# A minibinder for a Streptomyces DUF4232 protein

The target, a DUF4232 domain-containing protein from Streptomyces: MNARPGVSQGAAGSVYQVIDFTNISQTTCTLYGYPGVSLVGGSPLHQIGPAATRNTTAPRALVTLAPGATGNALLRITDAGNYPTTQCHPTAAQYLQVYPPGQTTPIYVAYNSKACAGTVGLLSVTAVRPGSGAM

The starting binder, 74 residues long: SEKEKKEFLKLMEEAFKKGFRKSLAGDDAMDFFVIFSELKNSGAKADIDPKVFRKAKRKFLKNYKKFLKKKAAQ

Folding the sequences together gives this model.
């Protein structure tokens, strides 16, 4: 399984980033549920702030991926600048750490940003759905 | 209904062509973009709870009317 950034669009105070999951194996796989997504940075890499919350507006669906096929999830990334620095504690992040649904091996997606250390959450993510995401 | 989903998708596409995306914020915006991407992906066959769909459509139209009024005032 591979993960790559797809289409992105800006909105007020947030960026909406599609994450595309591609089955790079030679066997059919399935995805069901929400990916784990966190901002990570530093040396050694560590999670900065809370992992993504789940947006349940669209229901979970079983996504079956033949070799080479793609599923996607939509990720909202809220701008750290929306918060006072005393709440956010802005901290540089270099990757999104992405766990495909039900998987324990992360995929790292290059993504330079400012994350919030502490309890301020910046991320919300949908369940995986079939195909490449559209915006 | 399938007709409503097709009509709403067209409306959203037209609104976004006018720059409406840049005015959207918060949880309502997340809901709009999730609905939009589901309709783009699955069309009229998108599996969206009718209550969720109707609520999102109502909020979208309210925000879009406000956007058009502000744009006309420029």
């Amino acid at each position: 399984m591979n993960a790559r950034p797809g289409v992105s669009q800006g909105a007020a105070g947030s960026v909406y980033q599609v994450i595309d999951f591609t089955n790079i194996s030679q066997t059919t796989c399935t995805l069901y549920g929400y990916p784990g997504v966190s901002l990570v940075g530093g040396s050694p890499l560590h999670q900065i702030g809370p992992a993504a919350t789940r947006n349940t507006t669209a229901p979970r669906a079983l996504v079956t991926l033949a070799p080479g096929a793609t599923g996607n999830a939509l990720l909202r990334i809220t701008d750290a600048g929306n918060y006072p620095t005393t709440q956010c504690h802005p901290t540089a992040a270099q990757y999104l750490q992405v766990y495909p649904p039900g998987q324990t091996t992360p995929i790292y997606v290059a993504y330079n940003s400012k994350a919030c250390a502490g309890t301020v959450g910046l991320l919300s993510v949908t369940a995986v759905r079939p195909g490449s995401g559209a915006m | 209904s399938e007709k409503e989903k097709k009509e709403f998708l067209k409306l959203m596409e037209e609104a976004f062509k006018k720059g409406f995306r840049k005015s959207l914020a918060g949880d309502d915006a997340m809901d709009f973009f999730v609905i939009f991407s589901e309709l783009k992906n699955s069309g009229a066959k998108a599996d969206i709870d009718p209550k969720v769909f109707r609520k999102a459509k109502r909020k979208f139209l309210k925000n879009y009317k406000k956007f058009l009024k502000k744009k006309a005032a420029q």

The site spans target strands and loops, with Tyr16 and Met135 offering nonpolar surface and Arg76 and Arg129 offering positive charge. The binder meets it mainly through its second helix and the preceding loop. Every structure and binding effect here is computed from modelled interfaces, and none is measured. Each variant is built on and compared with the template, the best design so far.

## Helix 2 and its neighbours

The binder's Met30 packs against the target's Tyr16, Asn55, Arg76 and Ser124, and its backbone hydrogen-bonds to Tyr16. True or false: the M30L variant is predicted to bind less tightly than the template. True, and it yields no reliable pose. Shorter, branched leucine may fit less well in this setting.

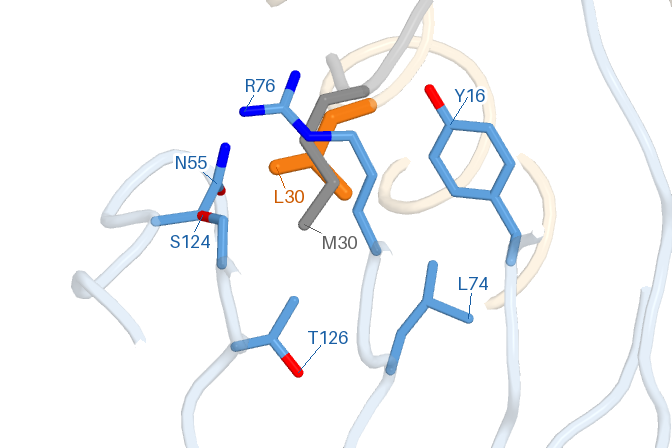
M30L near target Tyr16, Asn55 and Arg76, with the old side chain gray, the new one orange and target residues blue. Only one of the repeated predictions is pictured each time, with dashes for its possible hydrogen bonds; the text follows the consensus of the predictions, so the two can differ.

The binder's Phe16, in helix 1, has no steady target contact. Is the F16Y variant predicted to bind more strongly? No, it appears weaker. The tyrosine packs on and hydrogen-bonds to the target's Gln9, but the binder's Arg21 stops packing on Gln9, and its Phe33 leaves target Ala11. Several new hydrogen bonds apparently fail to repay the disturbed packing.

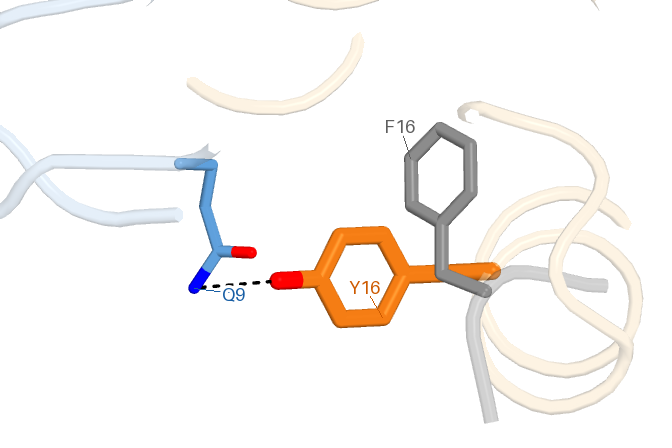
F16Y beside the target's Gln9.

The binder's Asp27 forms a salt bridge with target Arg76, while its Glu38 pairs with target Arg129 and rests on Ala58. Is binding lost with D27Q and E38W together? Yes, predicted binding declines, and the pose becomes uncertain. Removing acids that face arginines is a plausible cause, though neither substitution can be blamed individually.

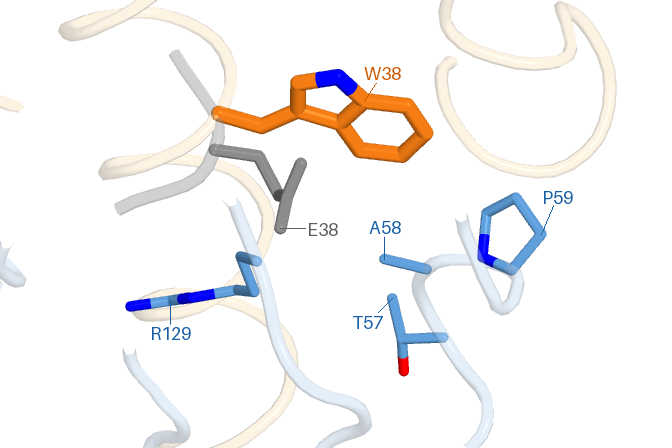
E38W with the target's Thr57, Ala58, Pro59 and Arg129.

The binder's loop residue Ala25 grazes target Ala12, and its Phe33 lies against target Ala11, Tyr16 and Met135. True or false: combining A25F and F33Q weakens predicted binding. True, and by a lot, with no dependable pose. Glutamine may be a poor cover for that nonpolar patch, but the added bulk in the loop could also matter.

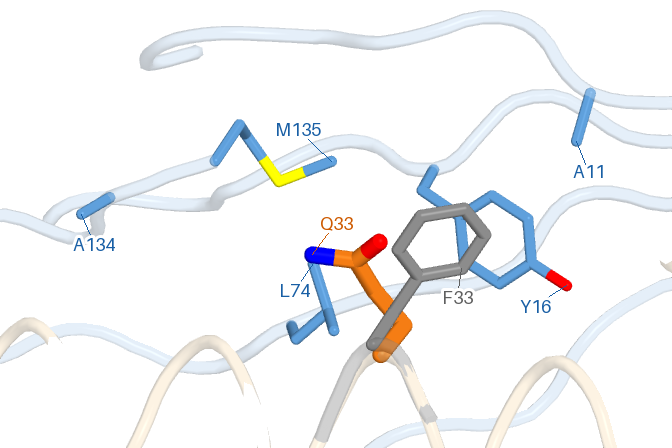
F33Q with the target's Ala11, Tyr16 and Met135.

Consider the binder's Met30 again, set among target Tyr16, Asn55, Arg76 and Ser124. Is the M30F variant predicted to bind more strongly? No, it appears comparable, so the template stands. The ring keeps those contacts and also reaches the target's Leu74, Val125 and Thr126. There seems to be room here, but extra contacts do not guarantee a gain.

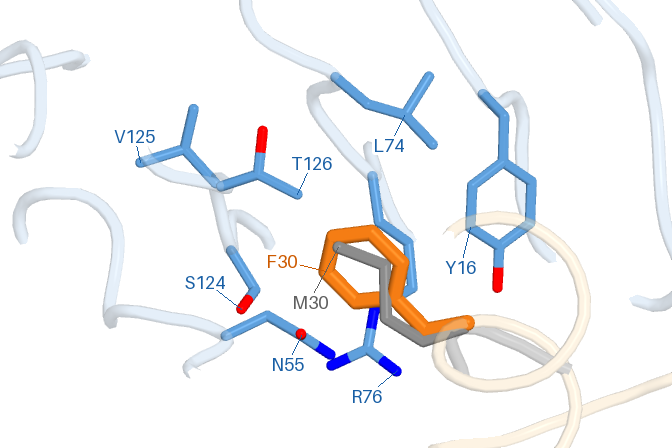
M30F among the target's Tyr16, Asn55, Leu74, Arg76 and Thr126.

While the binder's Met30 sits by target Tyr16, its Ser37 hydrogen-bonds to target Arg129. Is binding lost with M30L and S37W together? No, predicted binding improves, and this variant becomes the template. Trp37 hydrogen-bonds to the target's Asn72 and packs against Asn72, Ala73, Leu74, Thr126, Arg129 and Met135. Leu30 keeps the backbone bond to Tyr16 and packs on Asn55 and Arg76. Since M30L alone fares worse, the gain points to tryptophan, whose broad ring probably covers surface that serine cannot reach.

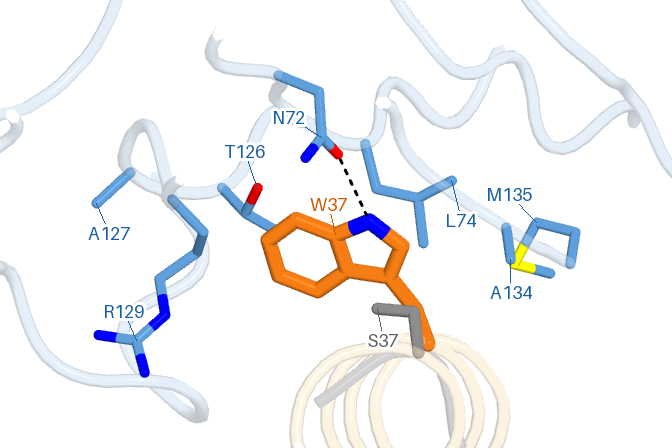
S37W with the target's Asn72, Leu74, Thr126, Arg129 and Met135.

Next to the tryptophan, the binder's Glu38 still forms its salt bridge with target Arg129. True or false: the E38M variant is expected to bind less tightly. True, far less. Methionine rests on the target's Ala58 but cannot pair with a charge, which likely explains the drop. The binder's Arg21 also loses contact with target Gly10 and Ala11.

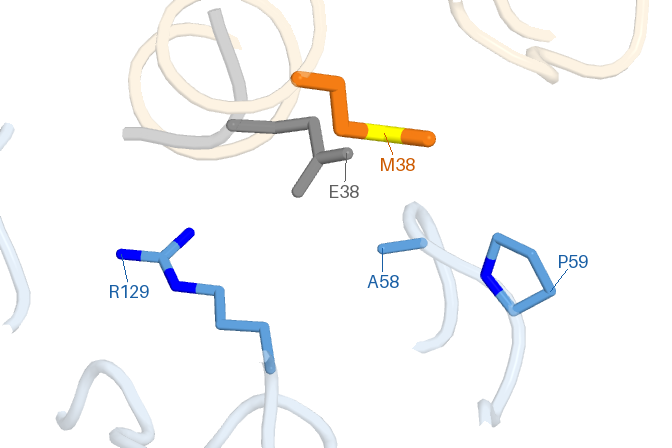
E38M with the target's Ala58, Pro59 and Arg129.

## The loop and the surface by target Gln9

The binder's Arg21 lies along target Gln9, Gly10 and Ala11, hydrogen-bonding to the Gly10 backbone. Is the R21F variant predicted to bind more strongly? Yes, and it becomes the template. Phe21 itself only brushes Gly10 and Ala11. However, the binder's Phe16 and Lys22 now pack on Gln9, and Lys22 makes a backbone hydrogen bond with target Ala12. Some contacts elsewhere disappear, so the benefit may be indirect, coming from a resettled loop.

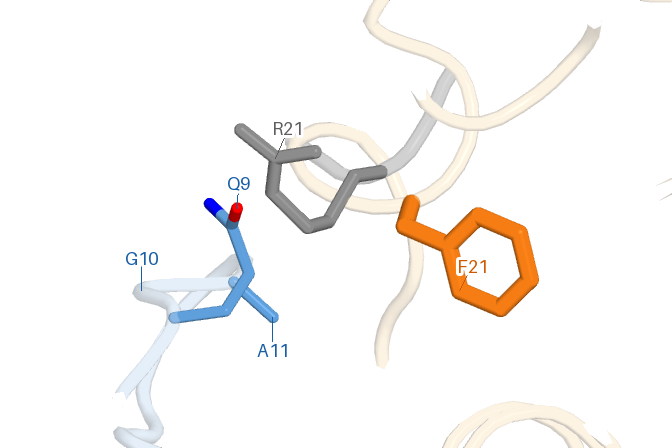
R21F beside the target's Gln9, Gly10 and Ala11.

The binder's Phe16 and Phe33 now both touch target Gln9 and Met135, and Phe33 also covers Ala11 and Tyr16. Is binding lost with F16L and F33E together? Yes, predicted binding falls steeply, and no trustworthy pose emerges. Burying a charge against nonpolar surface would be costly, although shrinking Phe16 may contribute too.

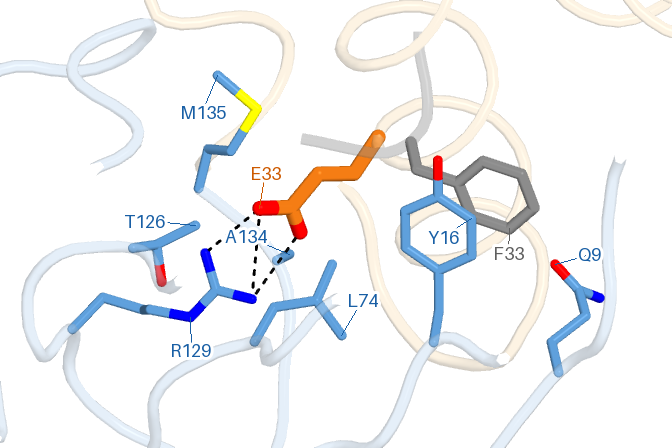
F33E with the target's Gln9, Tyr16 and Met135.

## The rim and the binder's surface charge

The binder's Asp31 hydrogen-bonds to target Thr57. True or false: the D31K variant is modelled to bind less tightly. False; it binds more tightly in the prediction and becomes the template. Yet lysine hardly touches Thr57, and the salt bridge from binder Asp27 to target Arg76 disappears. The contacts do not explain this gain.

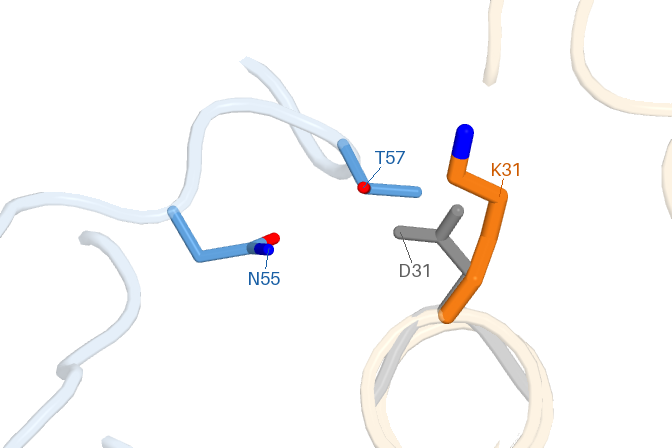
D31K near the target's Asn55 and Thr57.

The binder's Glu2, at the start of helix 1, has no steady contact with the target. Is the E2K variant predicted to bind more strongly? Yes, so this substitution is carried forward too. Lys2 has no steady contact either, and the interface offers no explanation.

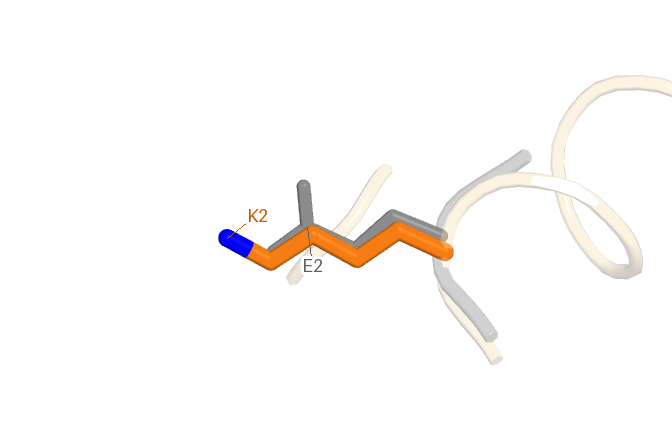
E2K, with no target residue close enough to be drawn.

## Helix 2 along target Arg129 and Thr57

In this template, the binder's Glu38 packs on target Ala58 and Arg129 and keeps its salt bridge to the arginine. Is binding lost with E38V? Yes, predicted binding declines. Valine preserves the packing, and the binder's Ser42 gains a hydrogen bond to Arg129, but these apparently cannot replace the charge pair.

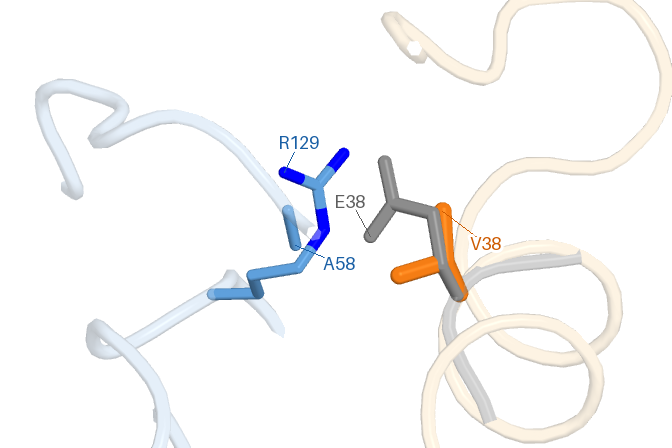
E38V with the target's Ala58 and Arg129.

The binder's Leu30 packs on target Asn55 and Arg76, while its Trp37 spans target Asn72, Ala73, Leu74, Thr126 and Arg129. True or false: restoring the starting residues with L30M and W37S weakens predicted binding. True. Met30 regains its packing on Tyr16, Ser37 hydrogen-bonds to Arg129, and the binder's Asp27 pairs with Arg76 again. Those recoveries seem not to cover the loss of the large ring, though both positions change at once.

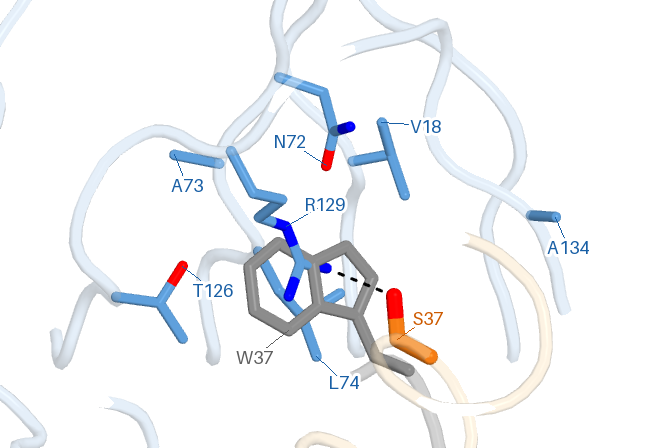
W37S with the target's Asn72, Leu74, Thr126 and Arg129.

The binder's Lys31 only skims target Thr57. Is the K31E variant predicted to bind more strongly? No, it appears much weaker. Glutamate makes no steady target contact, so contacts say little about why. Lysine has now outperformed both acids here, suggesting a charge effect, perhaps within the binder, where Asp27 is one helical turn away.

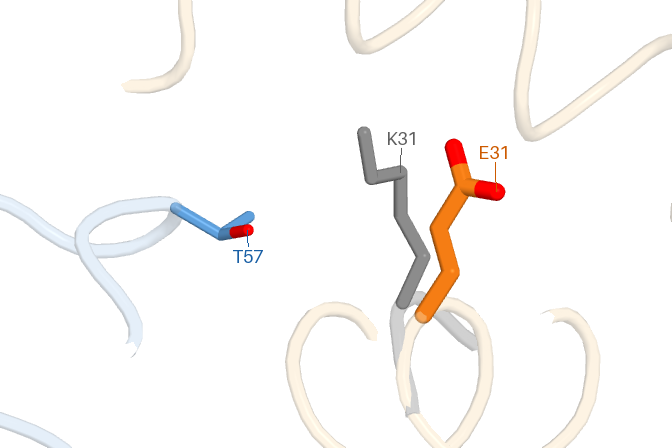
K31E near the target's Thr57.

The binder's Trp37 lies between target Asn72 and Arg129, and its loop residue Asp47 touches target Pro59. Is binding lost with W37S and D47E together? Yes, predicted binding drops sharply, and the model cannot place the binder with confidence. Losing tryptophan's packing would fit the earlier results, but the longer acid at 47 may share responsibility.

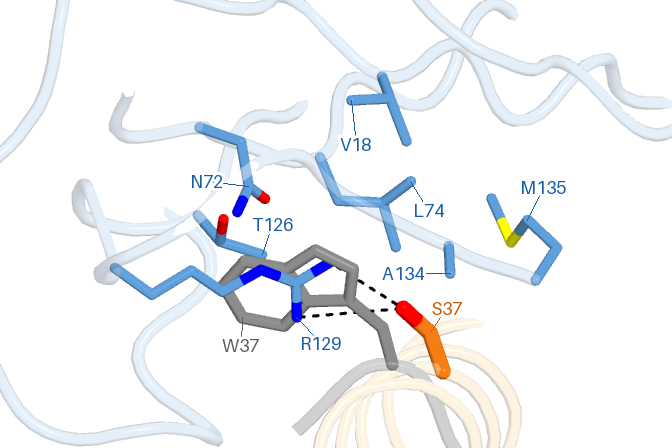
W37S with the target's Asn72, Leu74, Arg129 and Met135.

The binder's Glu38, against target Ala58 and paired with Arg129, now belongs to a template that also carries R21F, D31K and E2K. True or false: in this setting, E38M weakens predicted binding. True, and again by a wide margin. Methionine keeps only the Ala58 contact, and the binder's Phe16 leaves target Met135. Once more, the missing salt bridge is the likely cause.

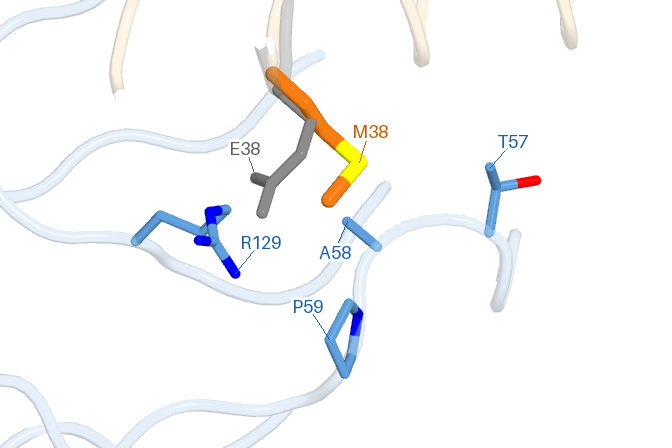
E38M with the target's Thr57, Ala58 and Arg129.

## The whole interface

The best design carries E2K, R21F, M30L, D31K and S37W. It is predicted to bind far better than the starting binder, with a confidently modelled interface.

Its sequence: SKKEKKEFLKLMEEAFKKGFFKSLAGDDALKFFVIFWELKNSGAKADIDPKVFRKAKRKFLKNYKKFLKKKAAQ

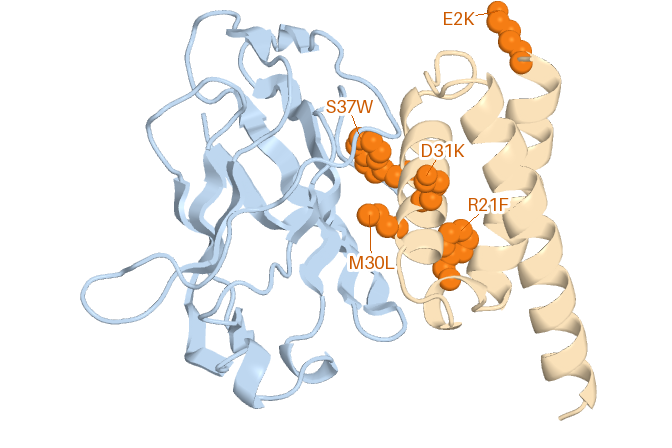
The final complex, with the target pale blue, the binder pale orange and side chains that differ from the start as orange spheres.

The predictions favor a binder whose second helix combines broad packing with a well-placed acid. Position 37 suits tryptophan, lying across the target's Leu74 and Thr126 and hydrogen-bonding to Asn72. Position 38 suits glutamate, paired with target Arg129. Phe33 appears worth keeping over target Ala11, Tyr16 and Met135, although it is only replaced alongside other substitutions. Position 30 takes a hydrophobic residue: methionine and phenylalanine are comparable, while leucine succeeds only in the company of Trp37.

Around this core, the predictions favor binder phenylalanines at 16 and 21, near target Gln9 and Gly10, and lysines at 2 and 31, for reasons the contacts leave open. They disfavor tyrosine at 16, acids at 31, nonpolar replacements at 38 and, more tentatively, polar residues at 33 or a return to serine at 37.